Engineer: The target is a protein acetyllysine N-acetyltransferase from Spirochaetaceae: MSQNKTLNPDLLKLLKESGNILVVTGAGISTSAGIIDFRSPGGLYSVAVERYNLPYPEAIFDIAYFHKNPAPFFRLSAELLLADIKPTPCHHFLVDLEAKGKIGILVTQNIDMLHEKAGSKHVIECHGSYRTGRCLSCGKRFEYKDFSGPLLKGEIPYCKCGGIIKPDVVFFGESLPESFMSLFYRRPKVDLLLVLGTSLTVQPVSSFALDYAPRIPSILVNRDPTPYDGRFSYVHHGELDDFAQQAWDNVLR

The starting nanobody, numbered sequentially along its chain, is: QVQLVESGGGMVQPGGSLRLSCAASGFTVGDYPMSWVRRAPGKGPEWVSVISSEAGYTSYADSVEGRFTISRDNAKNTLYLQMNSLKPEDTALYYCARHDLENPGSFEYWGQGTQVTVSS

A model of the two together, with the target as the first chain:
Amino acid sequence: MSQNKTLNPDLLKLLKESGNILVVTGAGISTSAGIIDFRSPGGLYSVAVERYNLPYPEAIFDIAYFHKNPAPFFRLSAELLLADIKPTPCHHFLVDLEAKGKIGILVTQNIDMLHEKAGSKHVIECHGSYRTGRCLSCGKRFEYKDFSGPLLKGEIPYCKCGGIIKPDVVFFGESLPESFMSLFYRRPKVDLLLVLGTSLTVQPVSSFALDYAPRIPSILVNRDPTPYDGRFSYVHHGELDDFAQQAWDNVLR
Amino acid sequence: QVQLVESGGGMVQPGGSLRLSCAASGFTVGDYPMSWVRRAPGKGPEWVSVISSEAGYTSYADSVEGRFTISRDNAKNTLYLQMNSLKPEDTALYYCARHDLENPGSFEYWGQGTQVTVSS
Repeated sequence: MSQNKTLNPDLLKLLKESGNILVVTGAGISTSAGIIDFRSPGGLYSVAVERYNLPYPEAIFDIAYFHKNPAPFFRLSAELLLADIKPTPCHHFLVDLEAKGKIGILVTQNIDMLHEKAGSKHVIECHGSYRTGRCLSCGKRFEYKDFSGPLLKGEIPYCKCGGIIKPDVVFFGESLPESFMSLFYRRPKVDLLLVLGTSLTVQPVSSFALDYAPRIPSILVNRDPTPYDGRFSYVHHGELDDFAQQAWDNVLR
Repeated sequence: QVQLVESGGGMVQPGGSLRLSCAASGFTVGDYPMSWVRRAPGKGPEWVSVISSEAGYTSYADSVEGRFTISRDNAKNTLYLQMNSLKPEDTALYYCARHDLENPGSFEYWGQGTQVTVSS
């Protein structure tokens, strides 16, 4: 397999000509940013279980457990948010595409807020993020700046009503945001599907993307082959940072 | 080789009951958070209920709370959904799903689904 990873000229032409792109991003867009690994030995889940004496590995993101003991989640959140993780070249490429009016919809599986940090203005965070939160007692909505003080100290943020402000990170036992789920009903018309950094094995986002892939022009960019490569018009196996540089040079110049 | 096979669907009248089963192979159901998800015709998937790994903590969507009960039997490696007081809006294809631990609210594996139809 070629290591120079030169992009297909027809792929680049499609990106240049499109004006209403559906973009779907997964964890692969953020790997060069040094995202904390949850799954490896010594990863965040194993550290959290021991550090906080959790009754099961996923408890720290379990809504039923959170109602009984919210403190571990908030202590972990401080560690995640204080990490100095910066957007990648691919995040910046998507900001530039948005500025040219080429992005119709940007959906991310990631909770890392790197699209927003890079400057993307219209991002559907299908698994939520820390950008907003809600009081569990009165339902009042908050922006990050309204509860980040306690959050960054590992403390529980409280609403004036006395309830806990829970960040809108999707937990086990919670529904996905309506902003994403409404897309299944509306089925918006777009002229290109661009999938970046996901193997498309995570539902329901993968089914949403795969429904488009054979019906409109579609591009998949991922480091590794996926089970669904054959459903796309163009597939590029390579580093997302290299893809972004080549695409920027050819599409946005 | 993970497989999830749902069964127990059918037609019932409003107010009726059904018990769905999900036979798992290739993993132990108690080791992962497991959910039921449903999809009505022309609609997107709707999360219904979850049971946590090991400790058995459960949560339900508002639309089904008090009517549906999720459970599992580790000896049979099987997940269940007991559905009582069924309504026409419960009509859907019901899937058993294993969560992706890295993406709460999302699933690595799901079955083919079992149809539940609630009508007079």

Analyst: All structures and changes in binding here are predictions, not measurements.

Engineer: The first round is F107->Y in the binder's CDR3. F107 makes a backbone-to-backbone hydrogen bond with target Q203. What does adding a hydroxyl do?

Analyst: Predicted affinity is about the same, so the starting design stays. Tyrosine keeps the bond and also rests against Q203, apparently to little benefit.

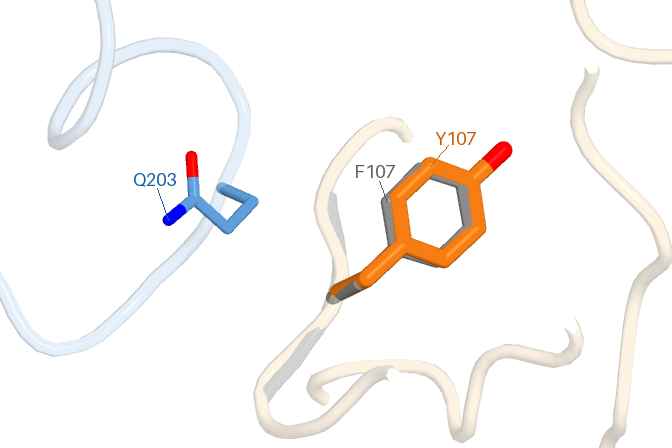
F107->Y beside target Q203, with the old side chain gray, the new one orange and the target blue. In every panel, a dashed line is a polar contact in that particular model; the description keeps to bonds found in a majority of the models.

Engineer: What about E102->M + N103->H in CDR3? E102 forms a salt bridge with target R39 and a hydrogen bond to the F38 backbone, but lies near the negatively charged D37. Binder N103 hydrogen-bonds to target H127.

Analyst: The pair makes no real difference in silico and is dropped. Methionine only grazes target P41, while histidine touches H127 without the hydrogen bond. Either those polar contacts contribute little, or relief from charge repulsion offsets their loss.

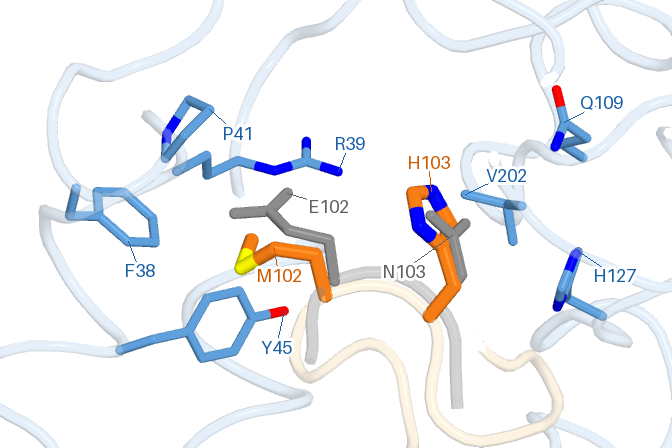
E102->M + N103->H, with target residues including F38, R39, P41 and H127.

Engineer: Next is S59->A + G105->D. S59 in CDR2 brushes target I63, A64 and G173. G105 in CDR3 lightly contacts target V170, F171, F172, L176, Q203 and P204.

Analyst: Predicted affinity is far lower, and no reliable binding pose emerges. Aspartate may force bulk and charge into a tight, largely hydrophobic space, but neither substitution can be blamed alone.

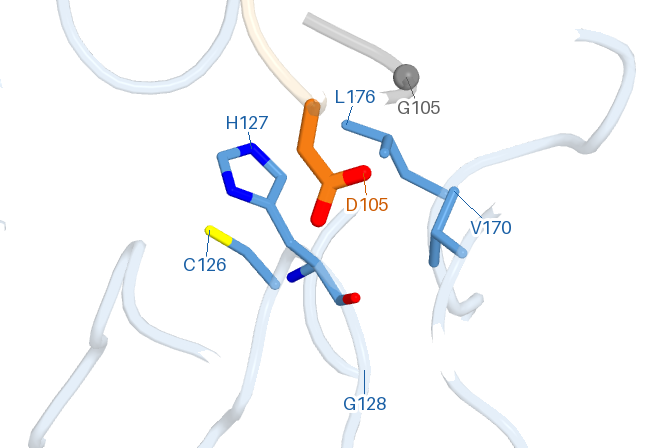
G105->D laid onto the earlier design's pose, near target H127, V170 and L176.

Engineer: How does S52->N fare? This CDR2 serine sits against target Y56.

Analyst: It underperforms in silico. The variant's placement is uncertain, so its contacts offer no explanation. Possibly the larger amide fits poorly beside the tyrosine ring.

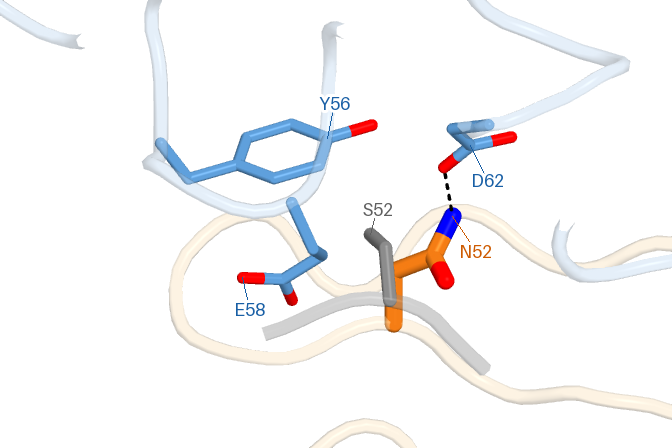
S52->N with target Y56, E58 and D62.

Engineer: P104 in CDR3 nestles against target F61, F171 and F172. What happens with P104->V?

Analyst: That is expected to hurt badly, and it leaves no dependable model of the complex. Valine is also hydrophobic, so proline's compact ring and its restraint on the backbone are probably what matter.

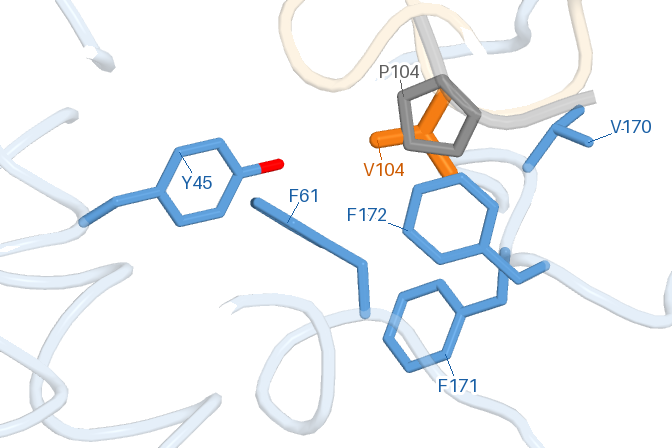
P104->V among target Y45, F61, V170, F171 and F172.

Engineer: Back at binder F107, with its backbone bond to target Q203, what does F107->H do?

Analyst: It underperforms by a wide margin in silico, with no trustworthy pose. Histidine has the same backbone atoms, so that bond alone cannot explain the result. A larger, less polar ring may help support the loop.

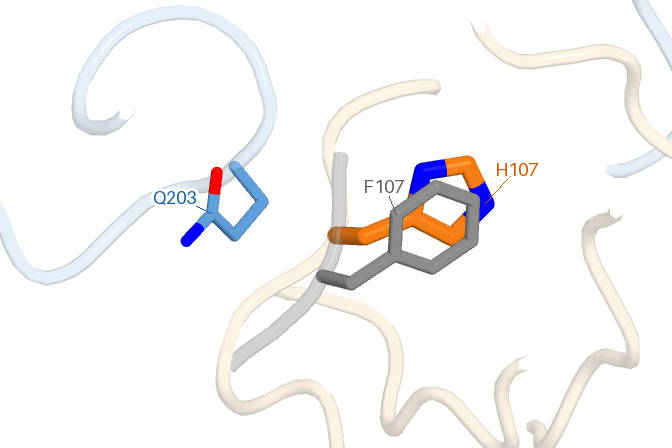
F107->H next to target Q203.

Engineer: And F107->N, which puts a small amide at that same position bonded to target Q203?

Analyst: Predicted affinity is again much lower, and the binder cannot be placed with confidence. With tyrosine tolerated but histidine and asparagine disfavored, this position seems to need a six-membered aromatic ring.

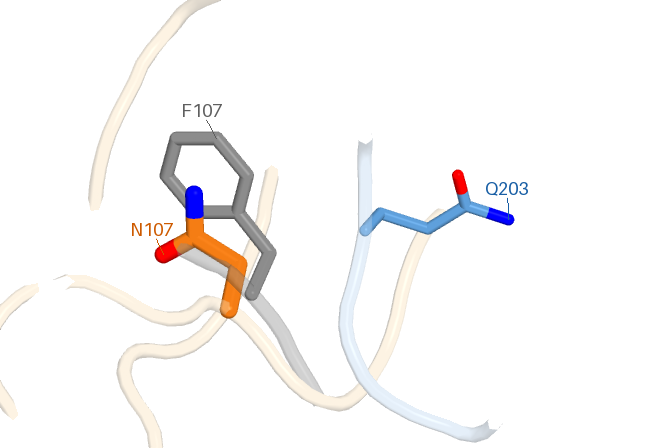
F107->N overlaid on the earlier design's pose, beside target Q203.

Engineer: The next round is D100->S + F107->Y. D100 in CDR3 only skims target F172 and V202, while F107 has its bond to target Q203.

Analyst: The result is roughly level in silico, so the start remains the best design so far. Serine makes the same faint contacts as aspartate. Tyrosine keeps the backbone bond and lies against target Q203 and P204, but the extra contact brings no evident net gain.

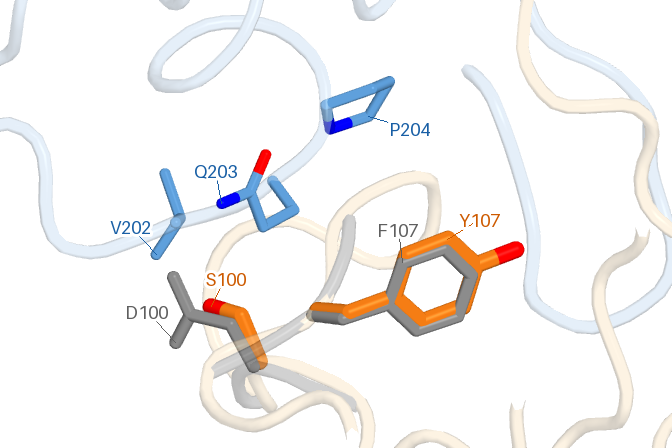
D100->S + F107->Y with target V202, Q203 and P204.

Engineer: What about P104->W, placing an aromatic side chain where the binder's proline meets target F61, F171 and F172?

Analyst: It is expected to hurt severely. No convincing pose is found, and tryptophan is plausibly too big for the space. Like valine, it also gives up proline's hold on the loop's shape.

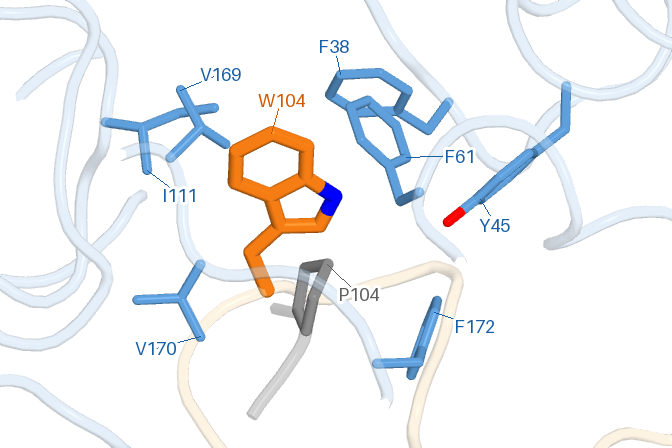
P104->W laid onto the earlier design's pose, among target residues including F38, Y45, F61 and F172.

Engineer: L101 in CDR3 leans on target Y45 and hydrogen-bonds to it through its own backbone. How does L101->Y do?

Analyst: Far lower predicted affinity rules it out. The bound arrangement is unresolved, but a long, rigid ring may not fit where leucine does.

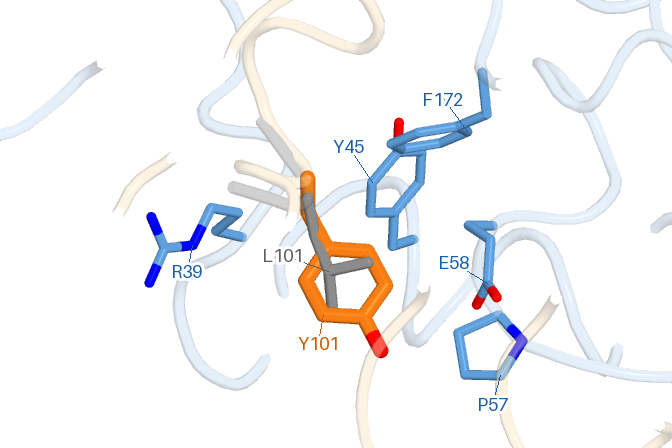
L101->Y with target R39, Y45, P57, E58 and F172.

Engineer: Now H99->N + N103->F, both in CDR3. H99 contacts target F172, and N103 touches and hydrogen-bonds to target H127.

Analyst: This pair outperforms the start in silico and becomes the best design so far. N99 still meets F172, while F103 lies against target Q109, H127 and V202. The binder's P104 backbone gains a hydrogen bond to H127, although its E102 loses the salt bridge to target R39 and its V50 loses contact with target G173. The phenyl ring's broader packing may outweigh those losses, but the two substitutions are not tested separately.

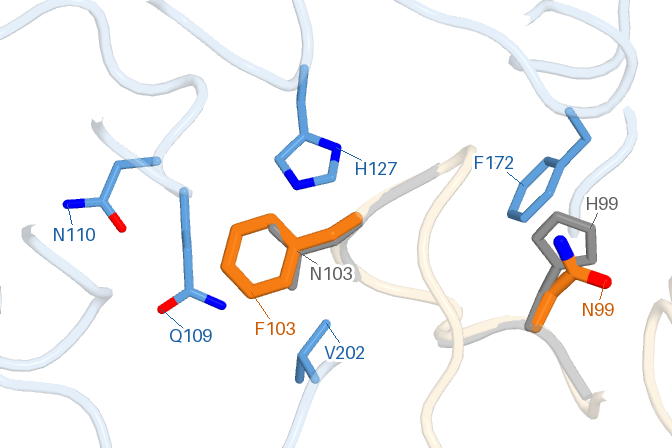
H99->N + N103->F with target Q109, H127, F172 and V202.

Engineer: In that design, binder D100 forms a salt bridge with target R39 and rests on V202. What does D100->S do by itself here?

Analyst: Predicted affinity is higher, and the substitution is carried forward. The contacts do not explain why: serine only brushes target F172 and V202, binder E102 loses its packing against target F38, and binder P104 loses its new bond. Perhaps shielding aspartate from water costs more than the salt bridge repays. The earlier neutral result alongside F107->Y suggests that the effect depends on the surrounding loop.

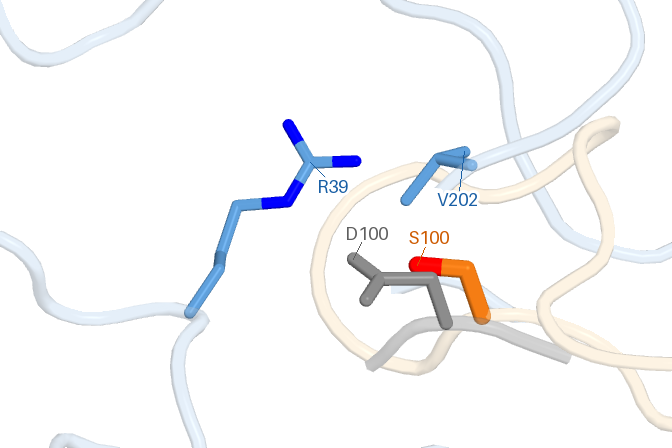
D100->S beside target R39 and V202.

Engineer: S53 in CDR2 hydrogen-bonds to target E58 through both backbone and side chain. How about S53->K, putting a positive charge near that glutamate?

Analyst: It underperforms heavily in silico. Lysine hardly contacts E58, and both bonds disappear. Binder A55 also parts from target Y56, and binder Y57 from target K68. The close geometry that serine allows seems to count for more than opposite charges do.

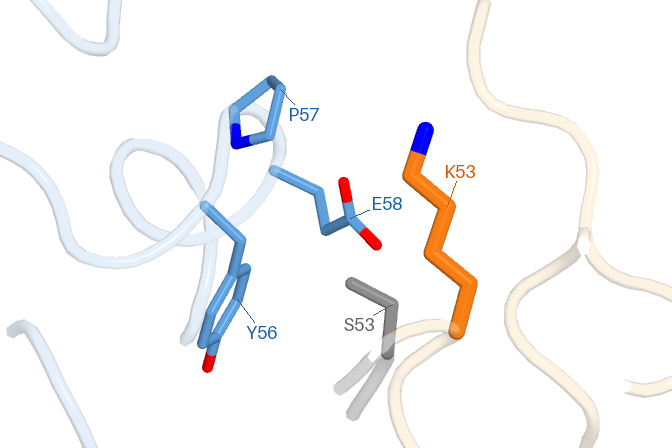
S53->K with target Y56, P57 and E58.

Engineer: Binder N99 sits against target F172. What comes of the hydrophobic substitution N99->I?

Analyst: Predicted affinity is much lower, with no reliable pose to inspect. Histidine and asparagine are both accommodated here, so the loop may need a polar side chain, or one that does not branch right next to the backbone.

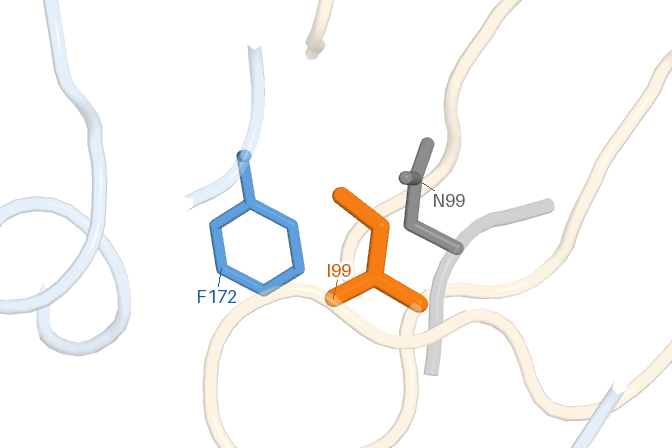
N99->I beside target F172.

Engineer: Next is A55->V in CDR2, where alanine touches target Y56.

Analyst: It is expected to help, and it joins the best design so far. Valine reaches target P55 as well as Y56. Binder E54 now meets Y56 too, while binder E102 regains target F38 and no longer sits close to target D37. The added methyl groups probably cover the proline and tyrosine rings more fully.

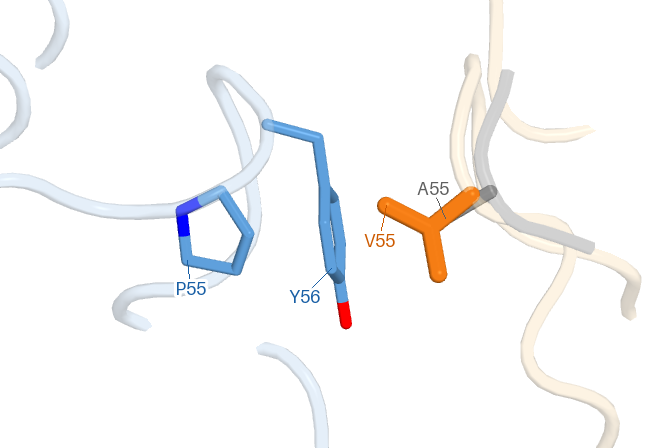
A55->V against target P55 and Y56.

Engineer: S106 in CDR3 hydrogen-bonds to target H127 and to the backbone of target Q203. What about S106->D?

Analyst: In silico, it underperforms by a large margin. Aspartate keeps the H127 bond and presses against target H127, V202 and Q203, but loses the bond to the Q203 backbone. Binder E108 also loses a salt bridge with target R39, and binder E102 its contact with target F38. A likely cause is that serine's hydroxyl can donate a hydrogen bond, which a carboxylate cannot.

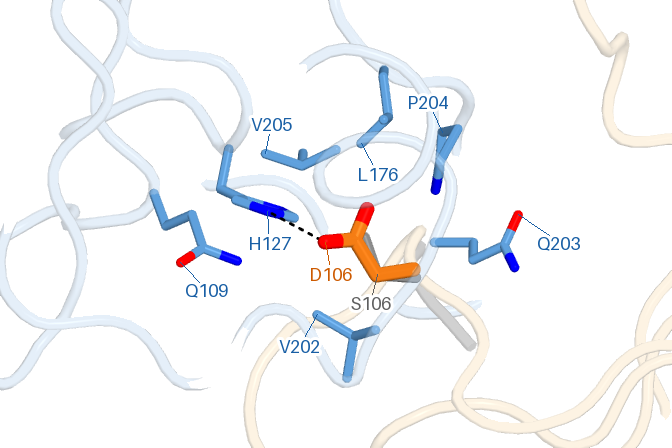
S106->D among target residues including H127, V202, Q203 and P204.

Engineer: And V55->G, where the binder's valine covers target P55 and Y56?

Analyst: Predicted affinity is lower, so valine stays. Glycine makes no lasting target contact. Binder Y57 picks up target Y65, but binder E102 leaves target F38 and is near D37 again. Valine's lead over both alanine and glycine suggests that this spot rewards hydrophobic coverage.

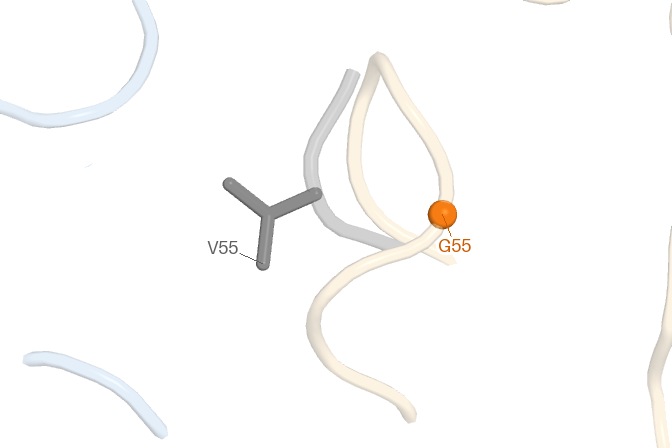
V55->G, with the old binder laid onto the new pose and no target residue near enough to draw.

Engineer: Which design comes out best overall?

Analyst: The one carrying A55->V + H99->N + D100->S + N103->F, whose predicted affinity is far higher than the start's and whose interface is modelled with confidence. Its sequence is: QVQLVESGGGMVQPGGSLRLSCAASGFTVGDYPMSWVRRAPGKGPEWVSVISSEVGYTSYADSVEGRFTISRDNAKNTLYLQMNSLKPEDTALYYCARNSLEFPGSFEYWGQGTQVTVSS

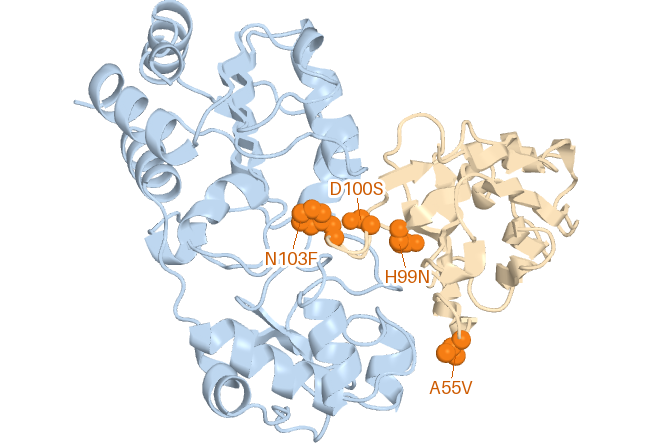
The whole final complex, with the target pale blue, the binder pale orange and the side chains that differ from the start as orange spheres.

Engineer: So what does this target want from a binder?

Analyst: The predictions favor a closely fitted CDR3. That means leucine at 101 against target Y45, proline at 104 against target F171 and F172, serine at 106 bonding to target H127 and Q203, and phenylalanine or tyrosine at 107. They also favor asparagine at 99 together with phenylalanine at 103, which covers target Q109, H127 and V202, and in that setting serine over aspartate at 100.

In CDR2, they favor small serines at 52 and 53, facing target Y56 and E58, and valine at 55 over target P55 and Y56. Binder P33, P45, W47, Y57 and W110 supply further modelled packing, though no round varies them.

The substitutions to avoid, by these predictions, are extra bulk at 52, 53 or 101, glycine at 55, isoleucine at 99, replacing proline at 104, smaller polar residues at 107, and aspartate at 106 or possibly 105. Throughout, good shape and well-placed hydrogen bonds appear to matter more than pairing charges.